The target was a DUF1826 domain-containing protein from Sphingomonadales: MHAGAVRIRLELVVTNSCRKIHSDYTDLRLITTYAGPGTQVLPMGAEKLESNLWSVPAGWVGLFKGRLFGEGHSACLHRSPPAADLRVRRLVLVIDTPSLANENSSV

The starting design was an 84-residue minibinder: DFDEIAAELRAIIDFMEKFPDNAAFVKPDDEDPDVLRTILKRILKAAYEVLPPYIEQLLKDSGDPDDDERKMVIEFEYPLPDNQ

Here is the predicted structure of the unmutated complex.
Amino acid sequence: MHAGAVRIRLELVVTNSCRKIHSDYTDLRLITTYAGPGTQVLPMGAEKLESNLWSVPAGWVGLFKGRLFGEGHSACLHRSPPAADLRVRRLVLVIDTPSLANENSSV
Amino acid sequence: DFDEIAAELRAIIDFMEKFPDNAAFVKPDDEDPDVLRTILKRILKAAYEVLPPYIEQLLKDSGDPDDDERKMVIEFEYPLPDNQ
């Protein structure tokens, strides 16, 4: 985890993409929402149900362990709220730590 | 400057290795002096200083409903100084 490239991604979300509860193949993911509803997060150990999600308020910074973070750690399950269905836009900054695995990930 | 962001991500990774939960959260008005919060506030400040032109670009591009490209995403890849 000491080398590689940092990926910095600014995204304007207007779709229902990534609306299913999931985890990412990342080491550590930083997500902050500048405008619109924030990322919805499943508390560690909670049953994988949408009713158990809580919304990270806009302006907060979330640090999420991904599937690649390391042995002994669990990945954070989360989702992007369905922006199109809610008729909202999300302006999201995502920063990923370096990974040897594929870059396929969601906000 | 993104060089500062890259250097500080190492400190955040070390913190999260010892953190018992699978996610940590920092509020914008948090007054607790904490290494993690200090680093995150500096990252946010640096991002706010460089984001406005990219936000303008994203809003301009998102106004084209016929464009099937995902012009709603601007992505940078920034190499860290210490390659493994």

All structures and binding effects described here were computed, and experiments might show otherwise.

The site consisted of two exposed strand edges and a largely hydrophobic surface. The binder's first strand paired with target Val61 and Leu63, and its second ran along target Val6, Ile8, Leu10 and Leu12. Its two helices covered nonpolar target side chains, including Leu28, Leu63, Leu93 and Ile95. This design served as the initial running best.

Step 1 made the change Met72Lys, which, per the model, probably did not alter affinity for the target. In the binder's second strand, methionine had rested against target Leu12 and Val14. Lysine gave up those contacts but kept the backbone hydrogen bond to Leu12, while binder Glu75 gained a salt bridge to target Arg9. Strand pairing may have mattered more here than the side chain.

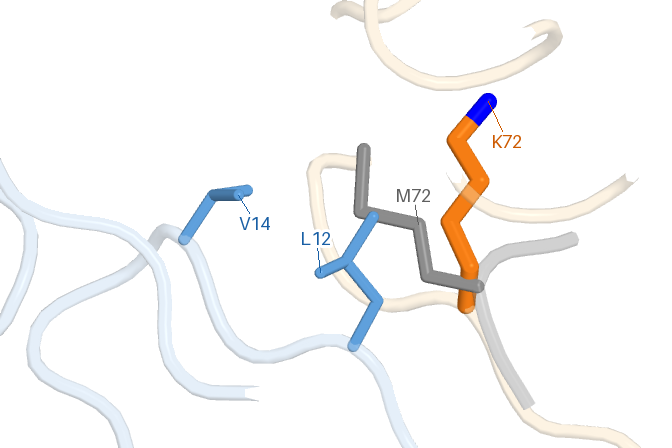
Met72Lys beside target Leu12 and Val14, with the old side chain in gray, the new one in orange and target residues in blue. The close-ups each come from a single predicted structure, whose polar contacts are dashed; the discussion ignores those that don't recur across predictions.

In step 2, Leu51Met and Asp82Asn, when placed in the running best, left predicted binding where it was. Methionine preserved the second helix's contacts with target Tyr34 and Leu93 and also reached Leu10, as suited a flexible hydrophobic replacement. In the binder's tail, asparagine lost the aspartate's faint contact with target His2. Neither change was kept.

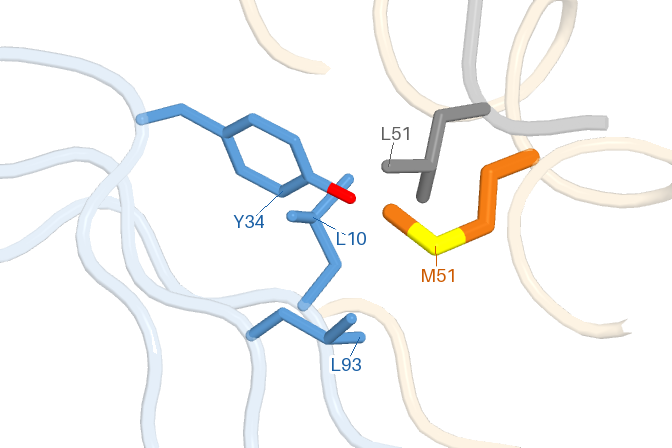
Leu51Met with target Leu10, Tyr34 and Leu93.

Step 3, Lys71Gln, was computed to be a probably neutral change. Neither side chain at this loop position made lasting contact with the target, so removing the positive charge had no evident interaction to disturb.

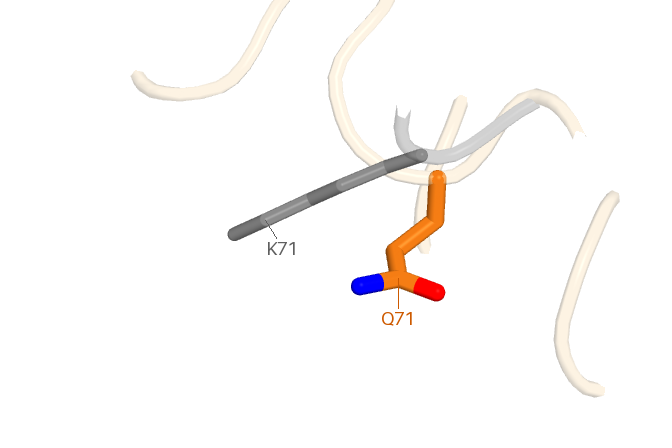
Lys71Gln, with no target residue near enough to draw.

Step 4 paired Arg10Lys with Asp82Glu, and according to the model affinity probably stayed the same. Both changes conserved charge. Binder position 10, in the first helix, had no stable target partner before or after, and position 82 lost only its glancing approach to target His2.

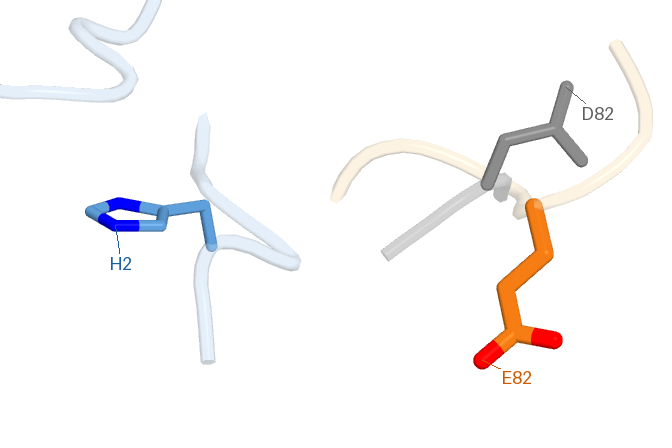
Asp82Glu with target His2.

Introducing Gln84Ser into the running best in step 5 did not shift predicted binding. The binder's terminal residue stayed free of the target in both forms. Elsewhere, binder Leu58 picked up target Leu12 and binder Leu80 lost its packing against target Gly4, with no apparent net effect.

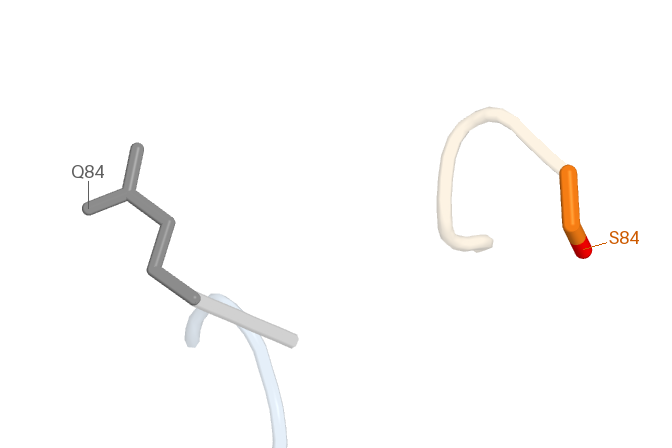
Gln84Ser, with the old binder superimposed on the new pose and no target residue close enough to show.

Step 6 combined Pro65Ala with Met72Lys, and the prediction was a probably neutral pair. Binder loop position 65 did not engage the target as either proline or alanine. Lys72 again surrendered the packing against target Leu12 and Val14 while holding the backbone hydrogen bond, supporting the inference that the methionine side chain was dispensable.

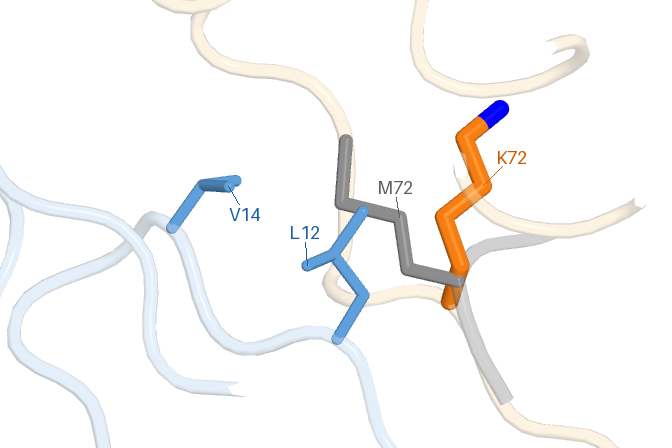
Met72Lys with target Leu12 and Val14.

Per the model, Ile74Val in step 7 probably had no effect on affinity. This second-strand residue bonded to target Leu10 through its backbone, and valine did the same. Both side chains are β-branched and well suited to strands, which may explain why the shorter one was tolerated.

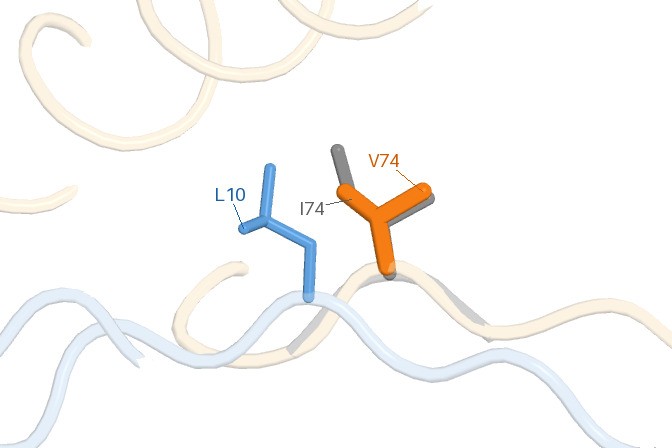
Ile74Val with target Leu10.

Step 8 placed Ile43Asn and Ala47Ile in the running best and left computed binding about level. In the second helix, position 43 lost a marginal contact with target Ile95. Alanine at position 47 had grazed target Leu93, and the larger isoleucine also approached Ile8 and Ile95, but only lightly. The added bulk thus produced no firm packing there, although opposing effects of the two changes could not be excluded.

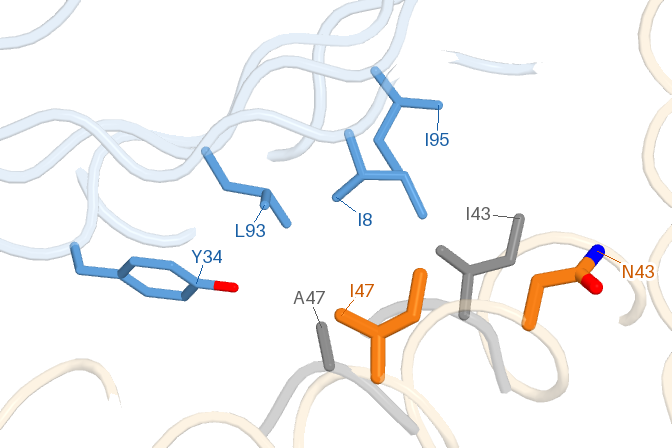
Ala47Ile and Ile43Asn with target Ile8, Tyr34, Leu93 and Ile95.

Step 9, Ile13Leu, was modelled as probably neither better nor worse. This first-helix position exchanged contact with target Thr97 for contact with target Leu28. A nonpolar side chain of the same size had apparently traded one partner for another, and the starting design remained the running best.

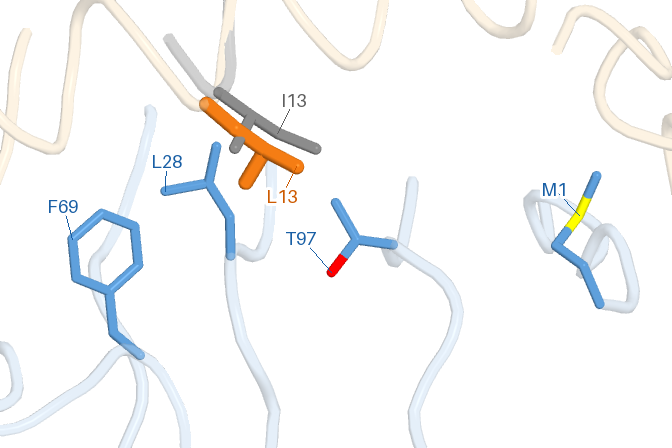
Ile13Leu with target Met1, Leu28, Phe69 and Thr97.

In step 10, the model indicated that Glu17Thr with Glu77Trp probably left affinity unaltered. In the first helix, Glu17 had leaned on target Phe69, whereas threonine only skimmed Phe69 and His73. In the second strand, tryptophan kept the contact with target Ala5 and lay against target Arg7 in place of the glutamate's salt bridge. The new packing may have compensated for the lost charge pair.

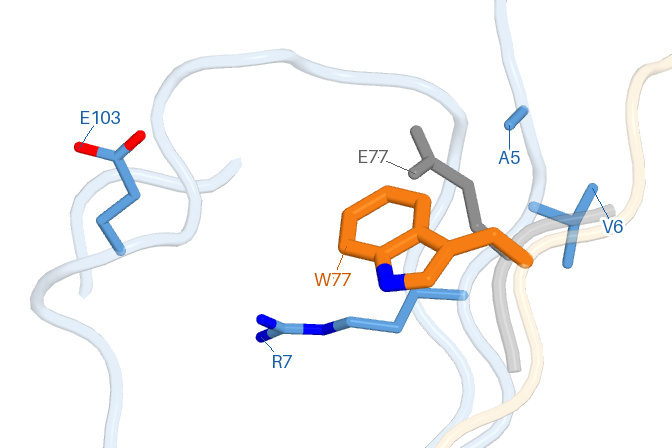
Glu77Trp with target Ala5, Val6, Arg7 and Glu103.

In step 11, Leu9Met and Ile13Arg, when placed in the running best, shifted predicted binding favorably. Both lay in the first helix. Methionine retained the leucine's contacts with target Val6 and Ile95 and extended to Leu30 and Thr97. Arginine kept the isoleucine's contact with target Thr97, lay along Leu28 and Phe69, formed a salt bridge with Asp27 and donated a hydrogen bond to the Phe69 backbone. Nearby, binder Ile5 and Ala6 gained contacts with target Ile8 and Val6, respectively, although binder Phe25 and Pro28 drew away from target Trp60.

Arginine plausibly suited this patch because its aliphatic stem could cover nonpolar surface while its charged tip reached polar partners. Neither change was tested alone, however, so the credit belonged to the pair. Both were carried forward in the new running best.

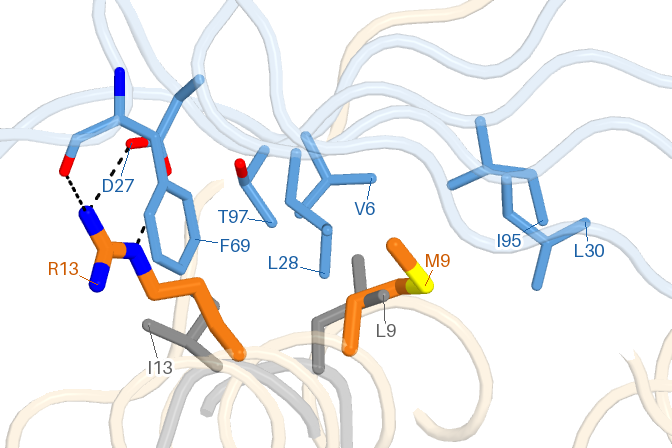
Ile13Arg and Leu9Met with target Val6, Asp27, Leu28, Leu30, Phe69, Ile95 and Thr97.

For step 12, Ala23Gln, the computed verdict was probably no change in binding. In the first strand, glutamine maintained the alanine's contacts with target Phe64 and Cys76 and added a hydrogen bond to the backbone of target Leu42. Binder Phe25 and Pro28 also regained target Trp60. A new hydrogen bond may only repay the cost of removing water from its polar groups, which could account for the result. Alanine was retained.

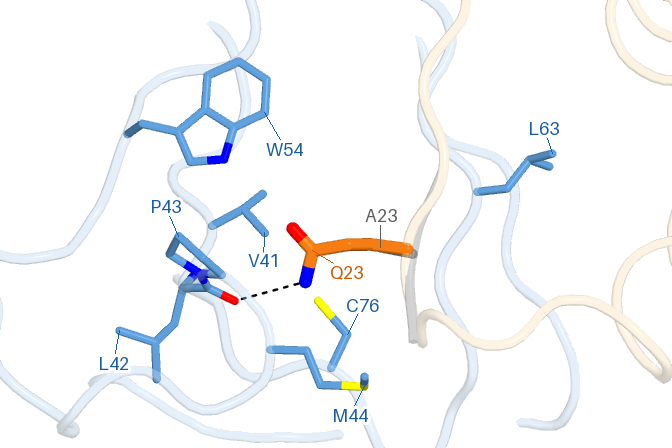
Ala23Gln with target Val41, Leu42, Pro43, Met44, Trp54, Leu63 and Cys76.

Per the model, Tyr78Ile in step 13 probably boosted affinity for the target. Both residues joined the second strand to target Val6 by a backbone hydrogen bond, so the local contacts did not explain the gain. Farther away, binder Pro28 met target Trp60 and binder Leu51 met target Leu10. One possibility was that the β-branched isoleucine steadied the strand or let the binder settle differently. The change joined Met9 and Arg13 in the running best.

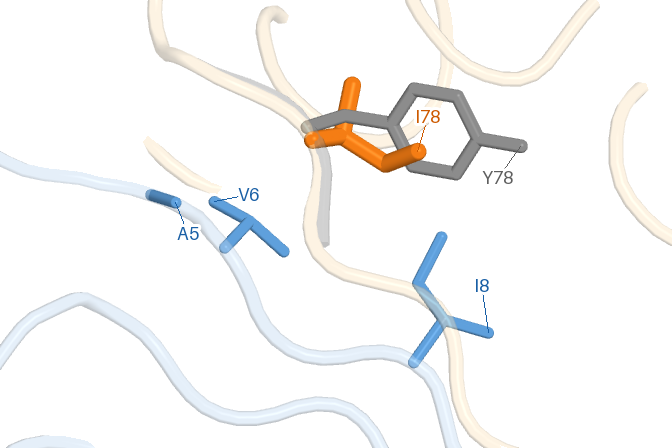
Tyr78Ile with target Ala5, Val6 and Ile8.

Step 14 returned to Ile74Val, which in the updated running best left predicted binding unmoved. The backbone hydrogen bond to target Leu10 persisted, as it had in step 7. Valine was therefore tolerated in two backgrounds without offering an advantage, and isoleucine stayed.

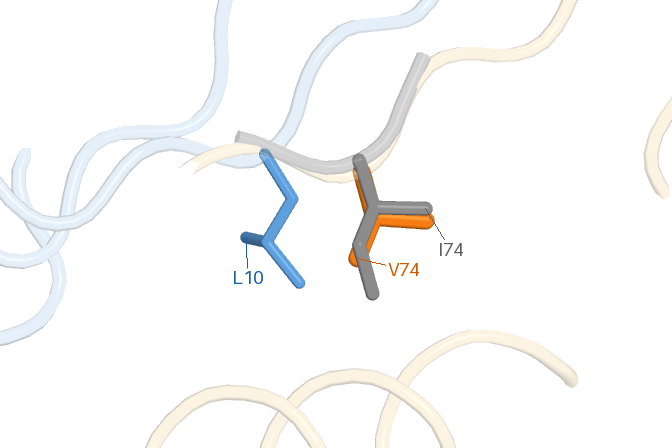
Ile74Val beside target Leu10.

Step 15, Leu51Phe, gave what was probably a worse binder by the model's estimate. From the second helix, leucine had nestled against target Leu10 and Leu93, whereas phenylalanine touched Ile8 and Leu93. Binder Ile5 lost its own contact with target Ile8, and binder Glu75 lost its packing and salt bridge with target Arg7. New contacts elsewhere, including binder Tyr48 with target Tyr34 and binder Ile55 with target Leu91, evidently did not compensate. The rigid ring may have been too bulky for this space, and the change was discarded.

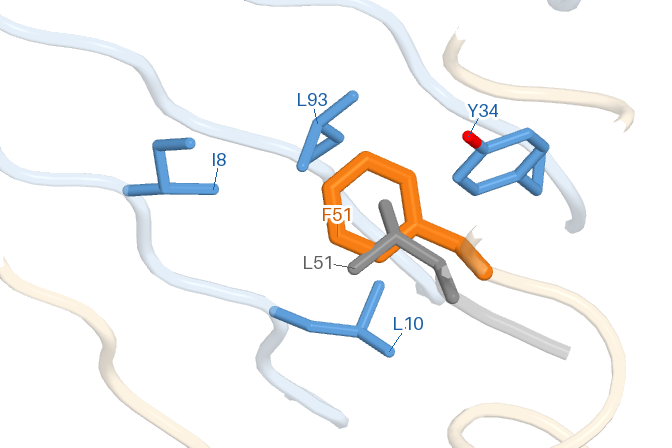
Leu51Phe with target Ile8, Leu10, Tyr34 and Leu93.

Step 16 tried Leu51Met, which the model suggested probably made no difference to affinity. Methionine held on to target Leu93 but not Leu10, and binder Ile55 again reached target Leu91. Since the Leu10 contact could be lost without penalty, the result with phenylalanine more likely reflected the ring's size and shape. Leucine remained in place.

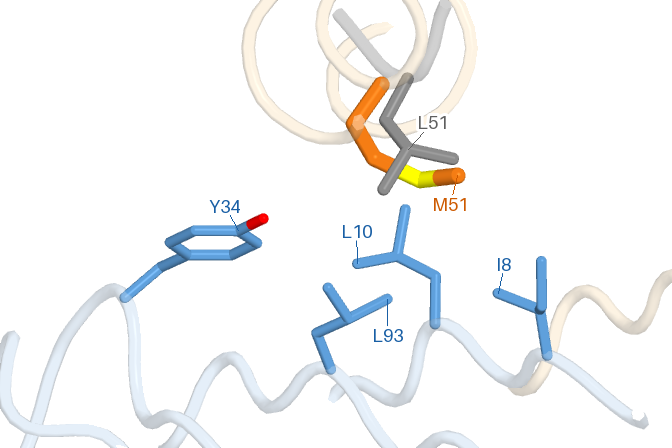
Leu51Met with target Ile8, Leu10, Tyr34 and Leu93.

In step 17, adding Asn22Pro and Ser62Ala to the running best left expected binding much as before. In the loop preceding the first strand, proline lost the asparagine's packing and hydrogen bond with target Ala75 and touched Ser74 instead. It preserved the contacts with target Met44 and Cys76 and the backbone hydrogen bond with Lys65, which may have sufficed to hold the loop. In the second helix, position 62 only brushed target Leu12 and Arg89 in either form. Neither change was adopted.

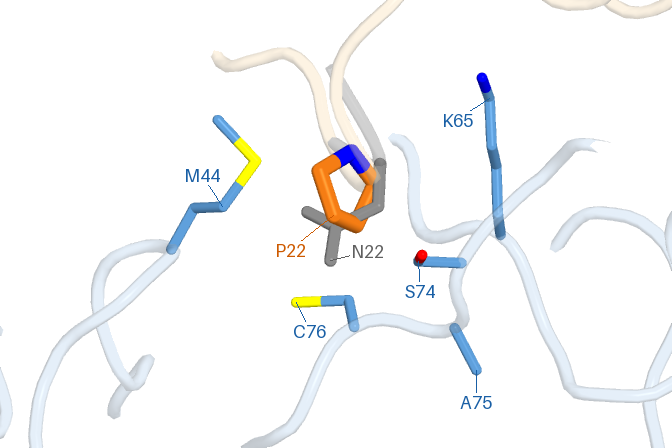
Asn22Pro with target Met44, Lys65, Ser74, Ala75 and Cys76.

The best design overall carried Leu9Met, Ile13Arg and Tyr78Ile. It had a confidently modelled interface and was predicted to bind far better than the start.

Its sequence was: DFDEIAAEMRAIRDFMEKFPDNAAFVKPDDEDPDVLRTILKRILKAAYEVLPPYIEQLLKDSGDPDDDERKMVIEFEIPLPDNQ

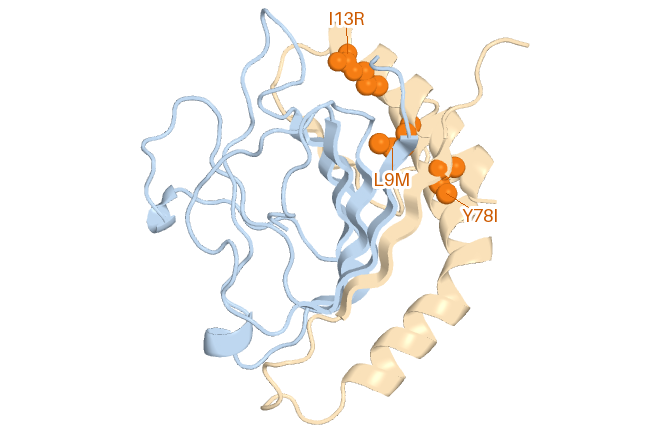
The whole final complex, with the target in pale blue, the binder in pale orange and the side chains changed from the start as orange spheres.

Taken together, the predictions favored a binder that paired with both strand edges and covered the nonpolar surface with its helices. Binder positions 72, 74, 76 and 78 bonded through their backbones to target Leu12, Leu10, Ile8 and Val6, with isoleucine preferred over tyrosine at 78 and some latitude at 72 and 74. Binder positions 22, 24 and 26 did likewise with target Lys65, Leu63 and Val61. Hydrophobic binder residues Met16, Phe25, Leu40 and Ile55 supplied further packing, although their requirements were never tested.

In the first helix, the favored combination was a long, flexible hydrophobic side chain at position 9, reaching target Leu30 and Ile95, together with arginine at 13, reaching target Asp27 and Phe69. Binder position 51 called for leucine or methionine, and a phenylalanine ring there was the feature to avoid. Changes at loop and tail positions with little target contact, such as 65, 71, 82 and 84, offered no predicted benefit.